# A nanobody on the strand and helix face of a DUF2007 domain

The surface covered by this binder combines the edge of a strand, whose backbone is open to pairing, with a neighboring helix that presents an arginine and a lysine. Greasy loop residues flank both. The target was a DUF2007 domain-containing protein from Alphaproteobacteria, and the binder was a nanobody, a single antibody domain that makes contact mainly through three loops, CDR1 to CDR3. Structures and outcomes alike were computed here, not measured.

Target sequence: MHTVLTTNDPVKLSYAQALLTDSGIESVVADGFTSVVEGSLGILPRRLMVLHEDGEAALGLLRDAGIVTP

Starting binder sequence: QVQLVESGGGSVQAGGSLRLSCAASGNISNLILMGWFRQAPGKEREGVAALLTYDGSTYYADSVKGRFTVSLDNAKNTVYLQMNSLKPEDTALYYCAASDSFLAYDGLYPGDYEYWGQGTQVTVSA

In silico complex, binder last:
């Protein structure tokens, strides 16, 4: 699995996953639990993950859609 | 609801150093990505350095690696850019930027950032 989006915005996360699904790319949401370390800065983000072979396609799709700055 | 205010710009001779500051205020608890960008007249805005707030990871443009250091003072909600060994080519308007999201790039693409400061001028004379 390859992380393509890390975010604290649930609307961006849902929209990104819908876009990937519409393009035939499977994805899973992982909580940022493994990112909590003593002394961590800020809120733990969620991660949207895809298969390694889908990583480039997913990143390209999400950037082209303006997912971070719609 | 996020305000970013840059400071620390100015004029220095080539080889000199400057430290830029970016104070973040407002609803900042969700921010995970802080970055520095610069724009010279007639050029596109380019990424300089970026930092992930939750794990401290940093990214640098090749043109500044070894000379610039981005860091975070979480107690002051302030991101710094320490610029050493400055060159005339570093002359630009420097912007602080922030986002609650990170696409798995290096954080040096301005299209990935939601919030922007107004910029602080850095001028490096030969």

Numbering runs sequentially along each chain, not by an antibody scheme. Each variant was built on the reference, the best design so far, and replaced it only on coming out ahead.

In the starting model, binder CDR3 residues D100 to A104 ran along target residues V4 to N8. Binder Y105, Y109 and D112 met target R63, while binder I32 and Y54 covered target T6 and P45.

## CDR3 at K12, R63 and the strand

The first variant paired D to L at position 100 with Y to W at position 113, both in CDR3. It came out far behind the reference in the prediction. D100 had formed a salt bridge with target K12 and backbone hydrogen bonds to T7 and N8; Y113 had only grazed V68 and T69. The new complex was not modelled confidently, so its contacts could not be compared. Leucine has no charge to offer K12, a likely cost, though the bulkier tryptophan may have contributed.

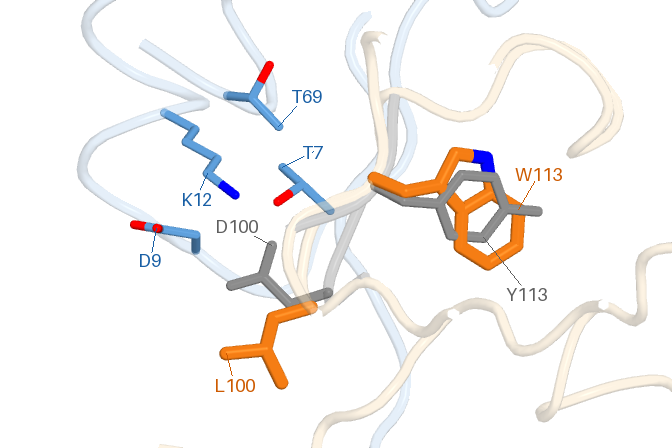
Close-up of D100L and Y113W laid onto the earlier design's pose, with the old side chains gray, the new ones orange and target residues T7, D9, K12 and T69 blue. Dashes in these pictures mark polar contacts in a single prediction; some don't hold up in repeat predictions, and the text doesn't count them.

Next came T to I at position 53 in CDR2 with D to S at position 112 in CDR3. The prediction put this variant level with the reference, which stayed in place. T53 had rested on target L41, and I53 held no steady contact. D112 had formed a salt bridge with R63, whereas S112 only brushed V68. Binder Y105 gained a hydrogen bond to H2, which may have offset some of the loss.

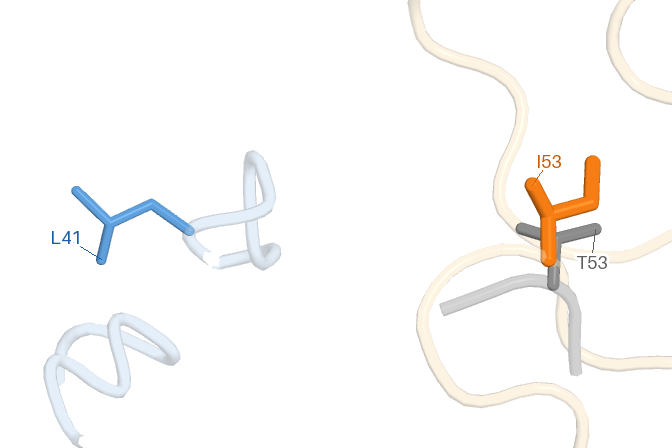
Close-up of T53I, with target residue L41 drawn.

F to N at position 102 was then joined by L to M at position 103. The pair was computed to be unfavorable, by a plain margin. F102 had paired with T6 backbone to backbone, and L103 had sat against L5, L62, R63, I67 and V68. Neither new residue was placed with confidence. Methionine is also greasy, so the polar asparagine is the more obvious suspect, but the two were not separated.

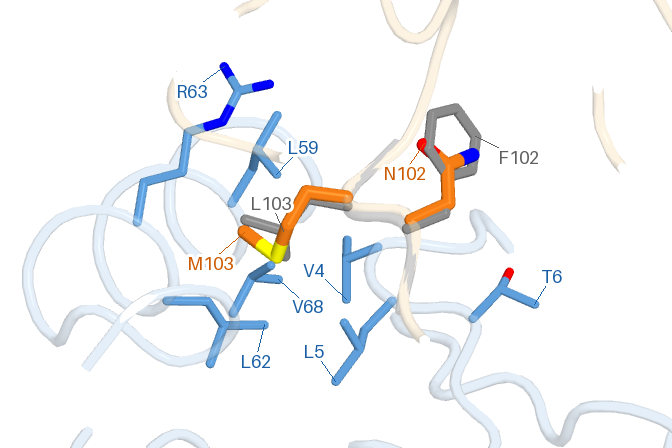
Close-up of L103M and F102N, with target residues V4, L5, T6, L59, L62, R63 and V68 drawn.

## CDR1, CDR2 and the neighboring strand contacts

Another variant carried I to N at position 32 in CDR1 and A to N at position 104 in CDR3. It came out plainly behind. I32 had covered T6 and P45; N32 instead made a hydrogen bond to N8. N104 kept the backbone pairing and side-chain contact with V4, and its side chain added a hydrogen bond to the backbone of T3. Binder D100 lost its backbone hydrogen bond to T7. Swapping a greasy side chain for a polar one beside P45 probably hurt, although N104 could share the blame.

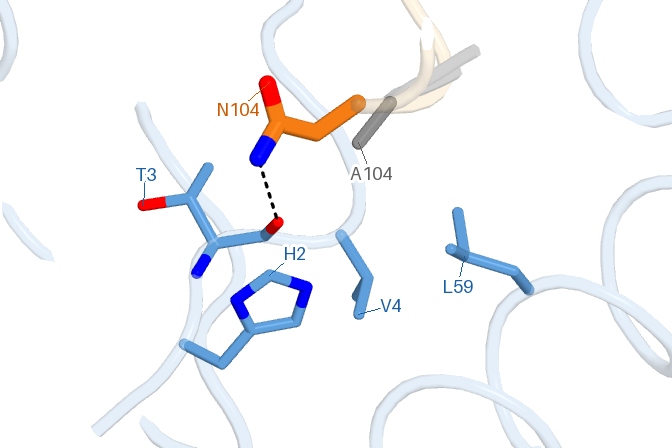
Close-up of A104N, with target residues H2, T3, V4 and L59 drawn.

S to N at position 101 was tested with Y to F at position 109, both in CDR3. This variant, too, was computed to be plainly unfavorable. N101 retained the hydrogen bond to T7 and the contacts with T7 and V68, and F109 still lay against R63. The change showed next door: D100 lost its backbone bonds to T7 and N8, along with its closeness to the like-charged D9. The larger asparagine may have disturbed that stretch, but this remains a guess.

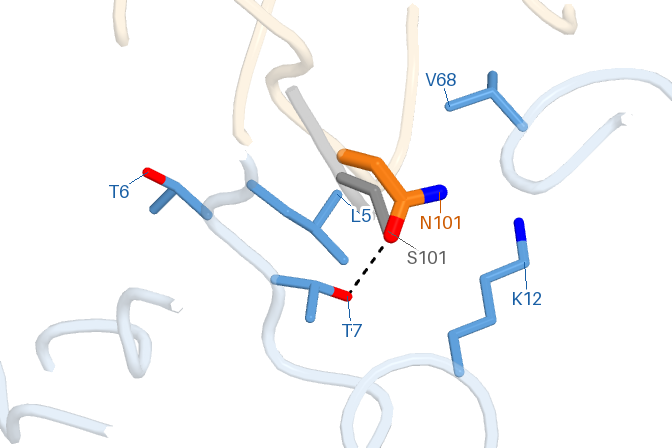
Close-up of S101N, with target residues L5, T6, T7, K12 and V68 drawn.

The following variant combined Y to R at position 54 in CDR2 with S to Y at position 99 at the start of CDR3. It fell far behind in the prediction. Y54 had lain against T6 and P45, while S99 had only a light contact with V68. No reliable contacts could be read for either replacement. Arginine lacks the aromatic ring that suited P45, and tyrosine is much larger than serine; either could have done the damage.

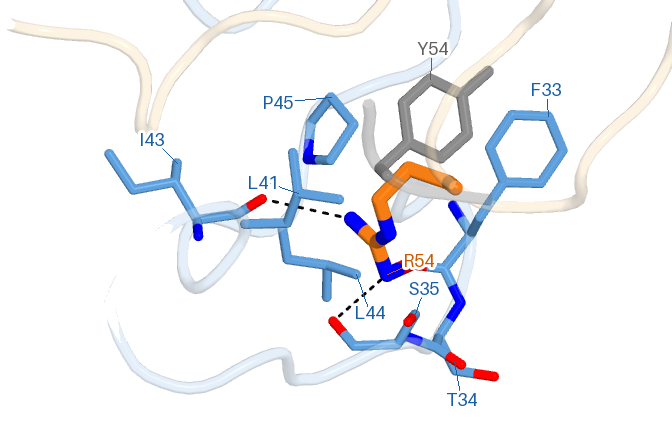
Close-up of Y54R, with target residues F33, T34, S35, L41, I43, L44 and P45 drawn.

## The helix side: L59, R63 and K12

Y to K at position 105 and Y to T at position 113 were made together in CDR3. The prediction showed no real difference from the reference, which was kept. Y105 had rested on L59 and R63; K105 left them and lightly touched H2, perhaps because lysine and arginine repel. T113 kept the same faint contact with V68 and T69. Binder F102 now reached T6 with its side chain, while D100 lost its backbone hydrogen bond to T7.

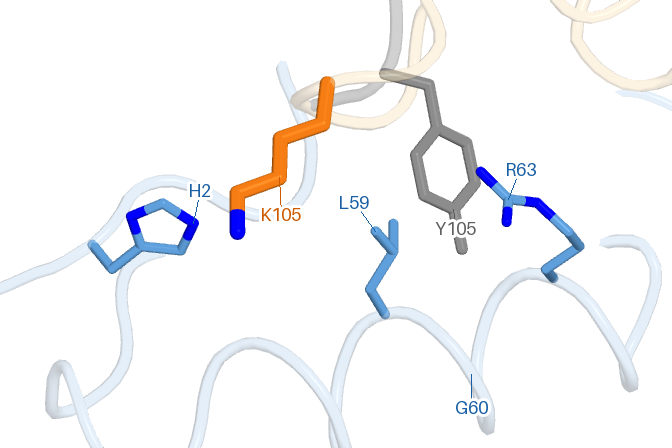
Close-up of Y105K, with target residues H2, L59, G60 and R63 drawn.

L to T at position 103 was paired with E to Q at position 114. The variant came out ahead in the prediction, by a plain margin, and both substitutions were carried forward. L103 had covered a broad greasy patch; T103 touched only L59 and R63, but its side chain formed a hydrogen bond to R63. Q114 gave up a salt bridge with K12 for a faint contact with K12, V68 and T69. F102 gained side-chain contact with T6, while Y54 lost its contact there, D100 its backbone bond to T7 and A104 its pairing with V4. Threonine's polar group may suit R63, yet the contacts do not fully account for the gain.

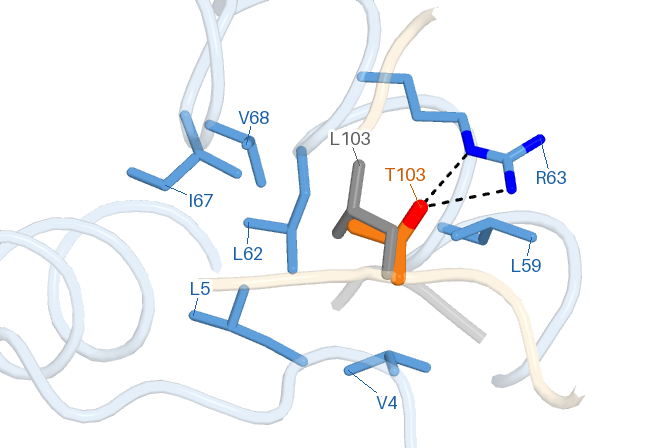
Close-up of L103T, with target residues V4, L5, L59, L62, R63, I67 and V68 drawn.

## The strand T6 to N8 and the R63 corner

On this new reference, S to A at position 99 was joined by S to Y at position 101. The variant came out far behind. S101 had bonded to T7 and nestled against T7 and V68; S99 had merely skimmed V68. The interface was no longer modelled confidently. Tyrosine may simply be too large where a serine had fitted.

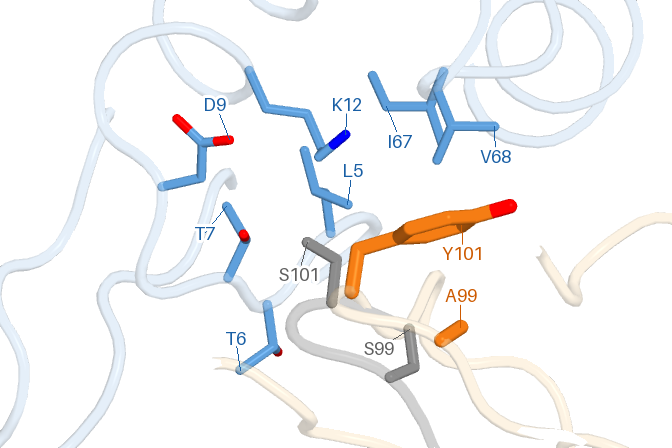
Close-up of S101Y and S99A, with target residues L5, T6, T7, D9, K12, I67 and V68 drawn.

F to G at position 102 came with Y to L at position 105. The pair was computed to be strongly unfavorable. F102 had paired with T6 through its backbone and touched it with its side chain, whereas Y105 had no steady contact in this reference. Glycine has no side chain to replace the phenylalanine, a plausible cost, but the uncertain model left the cause open.

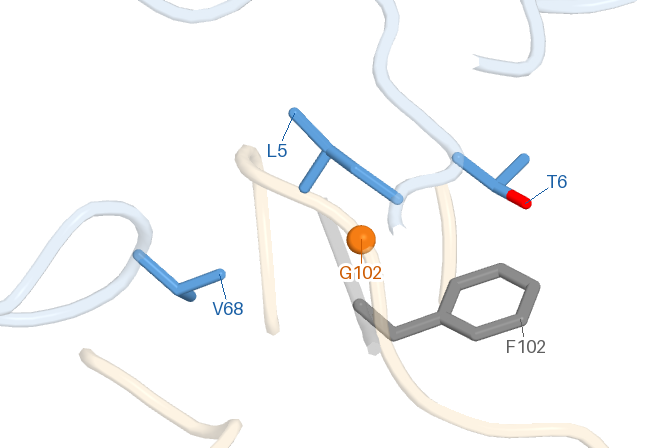
Close-up of F102G laid onto the earlier design's pose, with target residues L5, T6 and V68 drawn.

Y to D at position 109 was combined with D to L at position 112. This variant also landed far behind the reference. Y109 had lain against R63, and D112 had only a slight contact with V68. Aspartate has the opposite charge to R63, so charge matching alone evidently did not rescue the pair; losing the large aromatic ring may have mattered more.

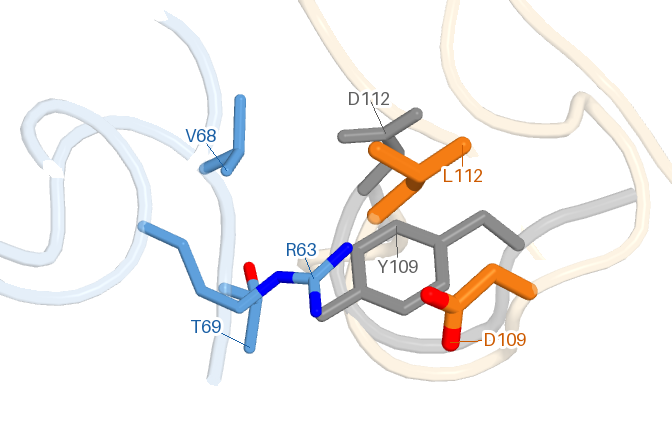
Close-up of D112L and Y109D, with target residues R63, V68 and T69 drawn.

S to R at position 99 and F to L at position 102 were tried together. They came out far behind. Leucine is greasy like phenylalanine, so lost polarity matching is not an obvious explanation at 102. The bulky, charged arginine at 99 may have been the problem, but no confident contacts remained to test that.

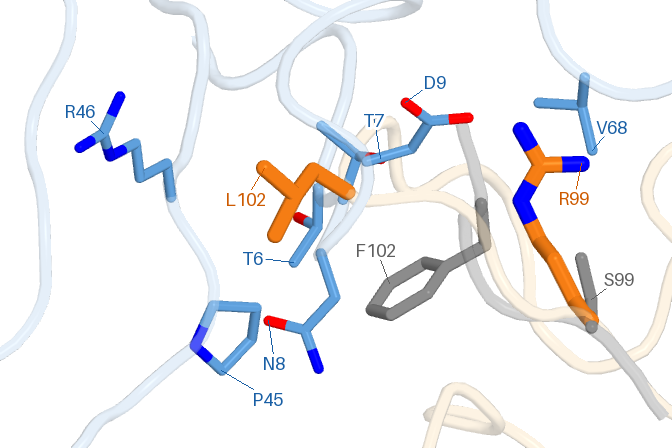
Close-up of F102L and S99R laid onto the earlier design's pose, with target residues T6, T7, N8, D9, P45, R46 and V68 drawn.

F to A at position 102 was accompanied by Y to K at position 109. The prediction was again strongly unfavorable. Alanine is much smaller than the phenylalanine that had touched T6, and lysine brought a positive charge towards R63. The latter is a likely source of repulsion, though the two effects could not be separated.

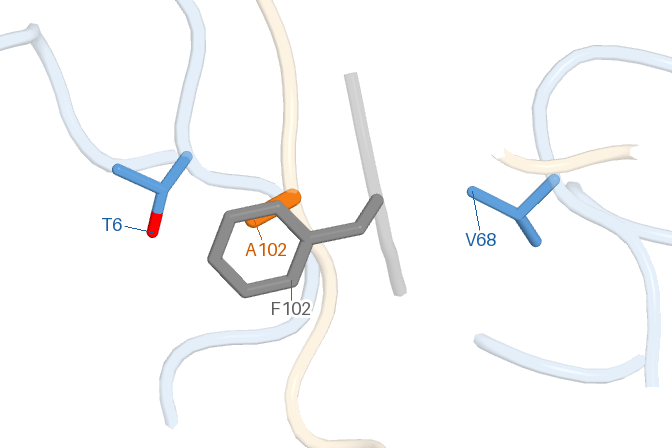
Close-up of F102A, with target residues T6 and V68 drawn.

F to P at position 102 was next paired with Y to F at position 105. It, too, came out far behind. F102's backbone had paired with T6, and proline is generally a poor fit for strand-like pairing. Y105 had no steady contact to lose, which makes the proline the likelier culprit, without proving it.

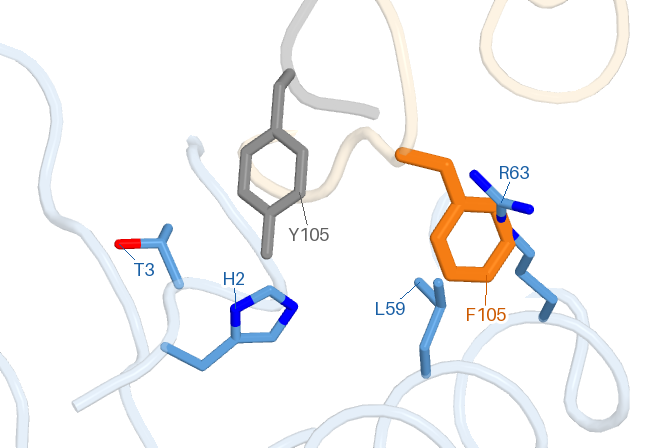
Close-up of Y105F laid onto the earlier design's pose, with target residues H2, T3, L59 and R63 drawn.

S to D at position 101 and F to N at position 102 formed another CDR3 pair. It was computed to be far less favorable than the reference. S101 had sat by T7 and V68, close to target D9. A new negative charge there may have been repelled by D9, while N102 replaced a greasy residue with a polar one.

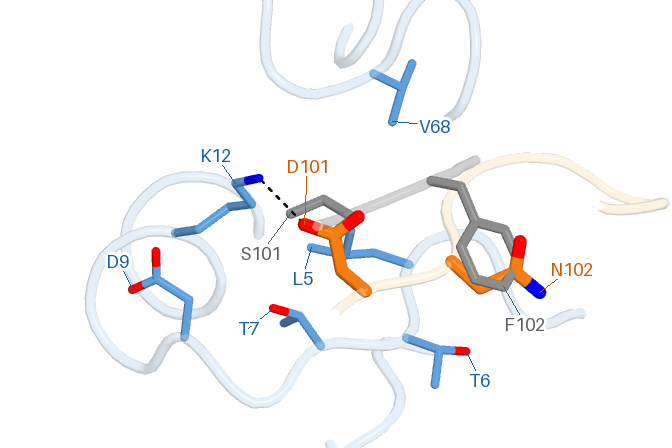
Close-up of S101D and F102N, with target residues L5, T6, T7, D9, K12 and V68 drawn.

## CDR1 at N8 and CDR3 at T6

N to G at position 30 in CDR1 was combined with F to I at position 102 in CDR3. The variant came out plainly ahead in the prediction and became the reference. N30 had only skimmed N8; G30 made a backbone hydrogen bond to it. I102 kept the backbone pairing with T6 but not the side-chain contact. Elsewhere, Y54 regained T6, T103 added a backbone bond to R63, and A104 again paired with V4. The smaller glycine may have allowed a closer approach to N8, but the gain belongs to the pair.

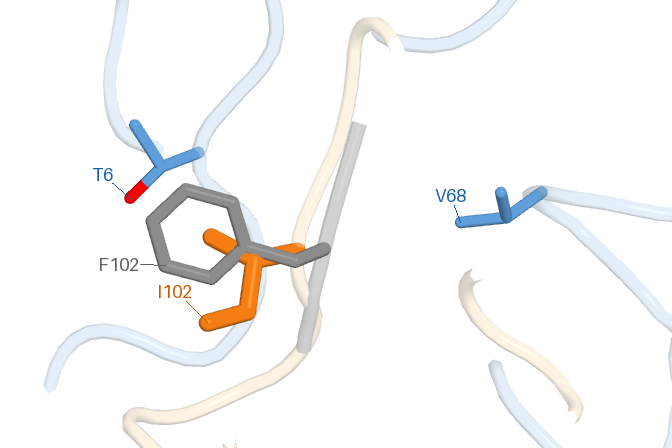
Close-up of F102I, with target residues T6 and V68 drawn.

The best design overall was therefore this one, carrying N30G, F102I, L103T and E114Q. It was predicted to be far better than the start, with moderate confidence in its interface.

Final binder sequence: QVQLVESGGGSVQAGGSLRLSCAASGNISGLILMGWFRQAPGKEREGVAALLTYDGSTYYADSVKGRFTVSLDNAKNTVYLQMNSLKPEDTALYYCAASDSITAYDGLYPGDYQYWGQGTQVTVSA

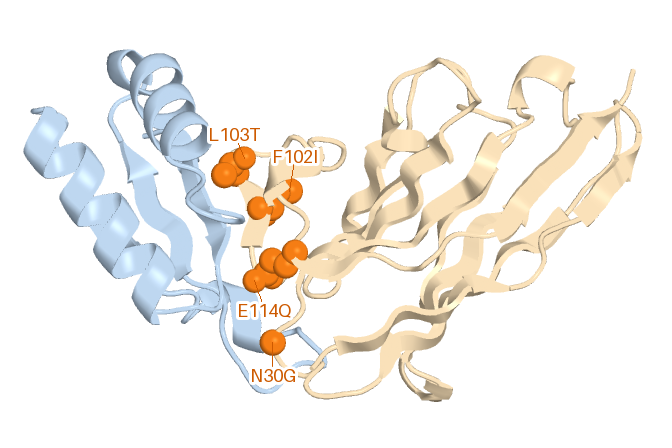
The whole final complex, with the target pale blue, the binder pale orange and the side chains that differ from the start shown as orange spheres.

## What this target wants from a binder

The predictions favored a CDR3 that pairs along the target strand. Positions 100, 102 and 104 carried that pairing in the final model, to N8, T6 and V4. An acidic residue at 100 also answered K12; its only replacement, leucine, fell far behind alongside Y113W.

Serine was the best residue seen at 101: asparagine, aspartate and tyrosine all lost ground, each with a partner. At 102, isoleucine was favored together with N30G, while asparagine, glycine, leucine, alanine and proline all trailed in their pairs. Leucine's result warns that greasiness alone is not a sufficient rule. A small alanine at 104 remained the safer choice.

Near R63, the predictions favored threonine at 103, in combination with E114Q, and tyrosine at 109. Phenylalanine, aspartate and lysine at 109 all appeared in losing pairs. In the final model, D106 also formed a salt bridge with R63.

Around T6 and P45, greasy I32 and aromatic Y54 were worth keeping, though their replacements were never tested alone. Glycine at 30 suited N8 in the winning pair. Positions 53 and 113 looked more tolerant: I53 and T113 cost nothing noticeable in their pairs. Serine at 99 was best left alone, since alanine, arginine and tyrosine all came in variants that fell far behind.

The main things to avoid were bulk or added charge at 101, proline or polar residues at 102, and a positive charge at 109.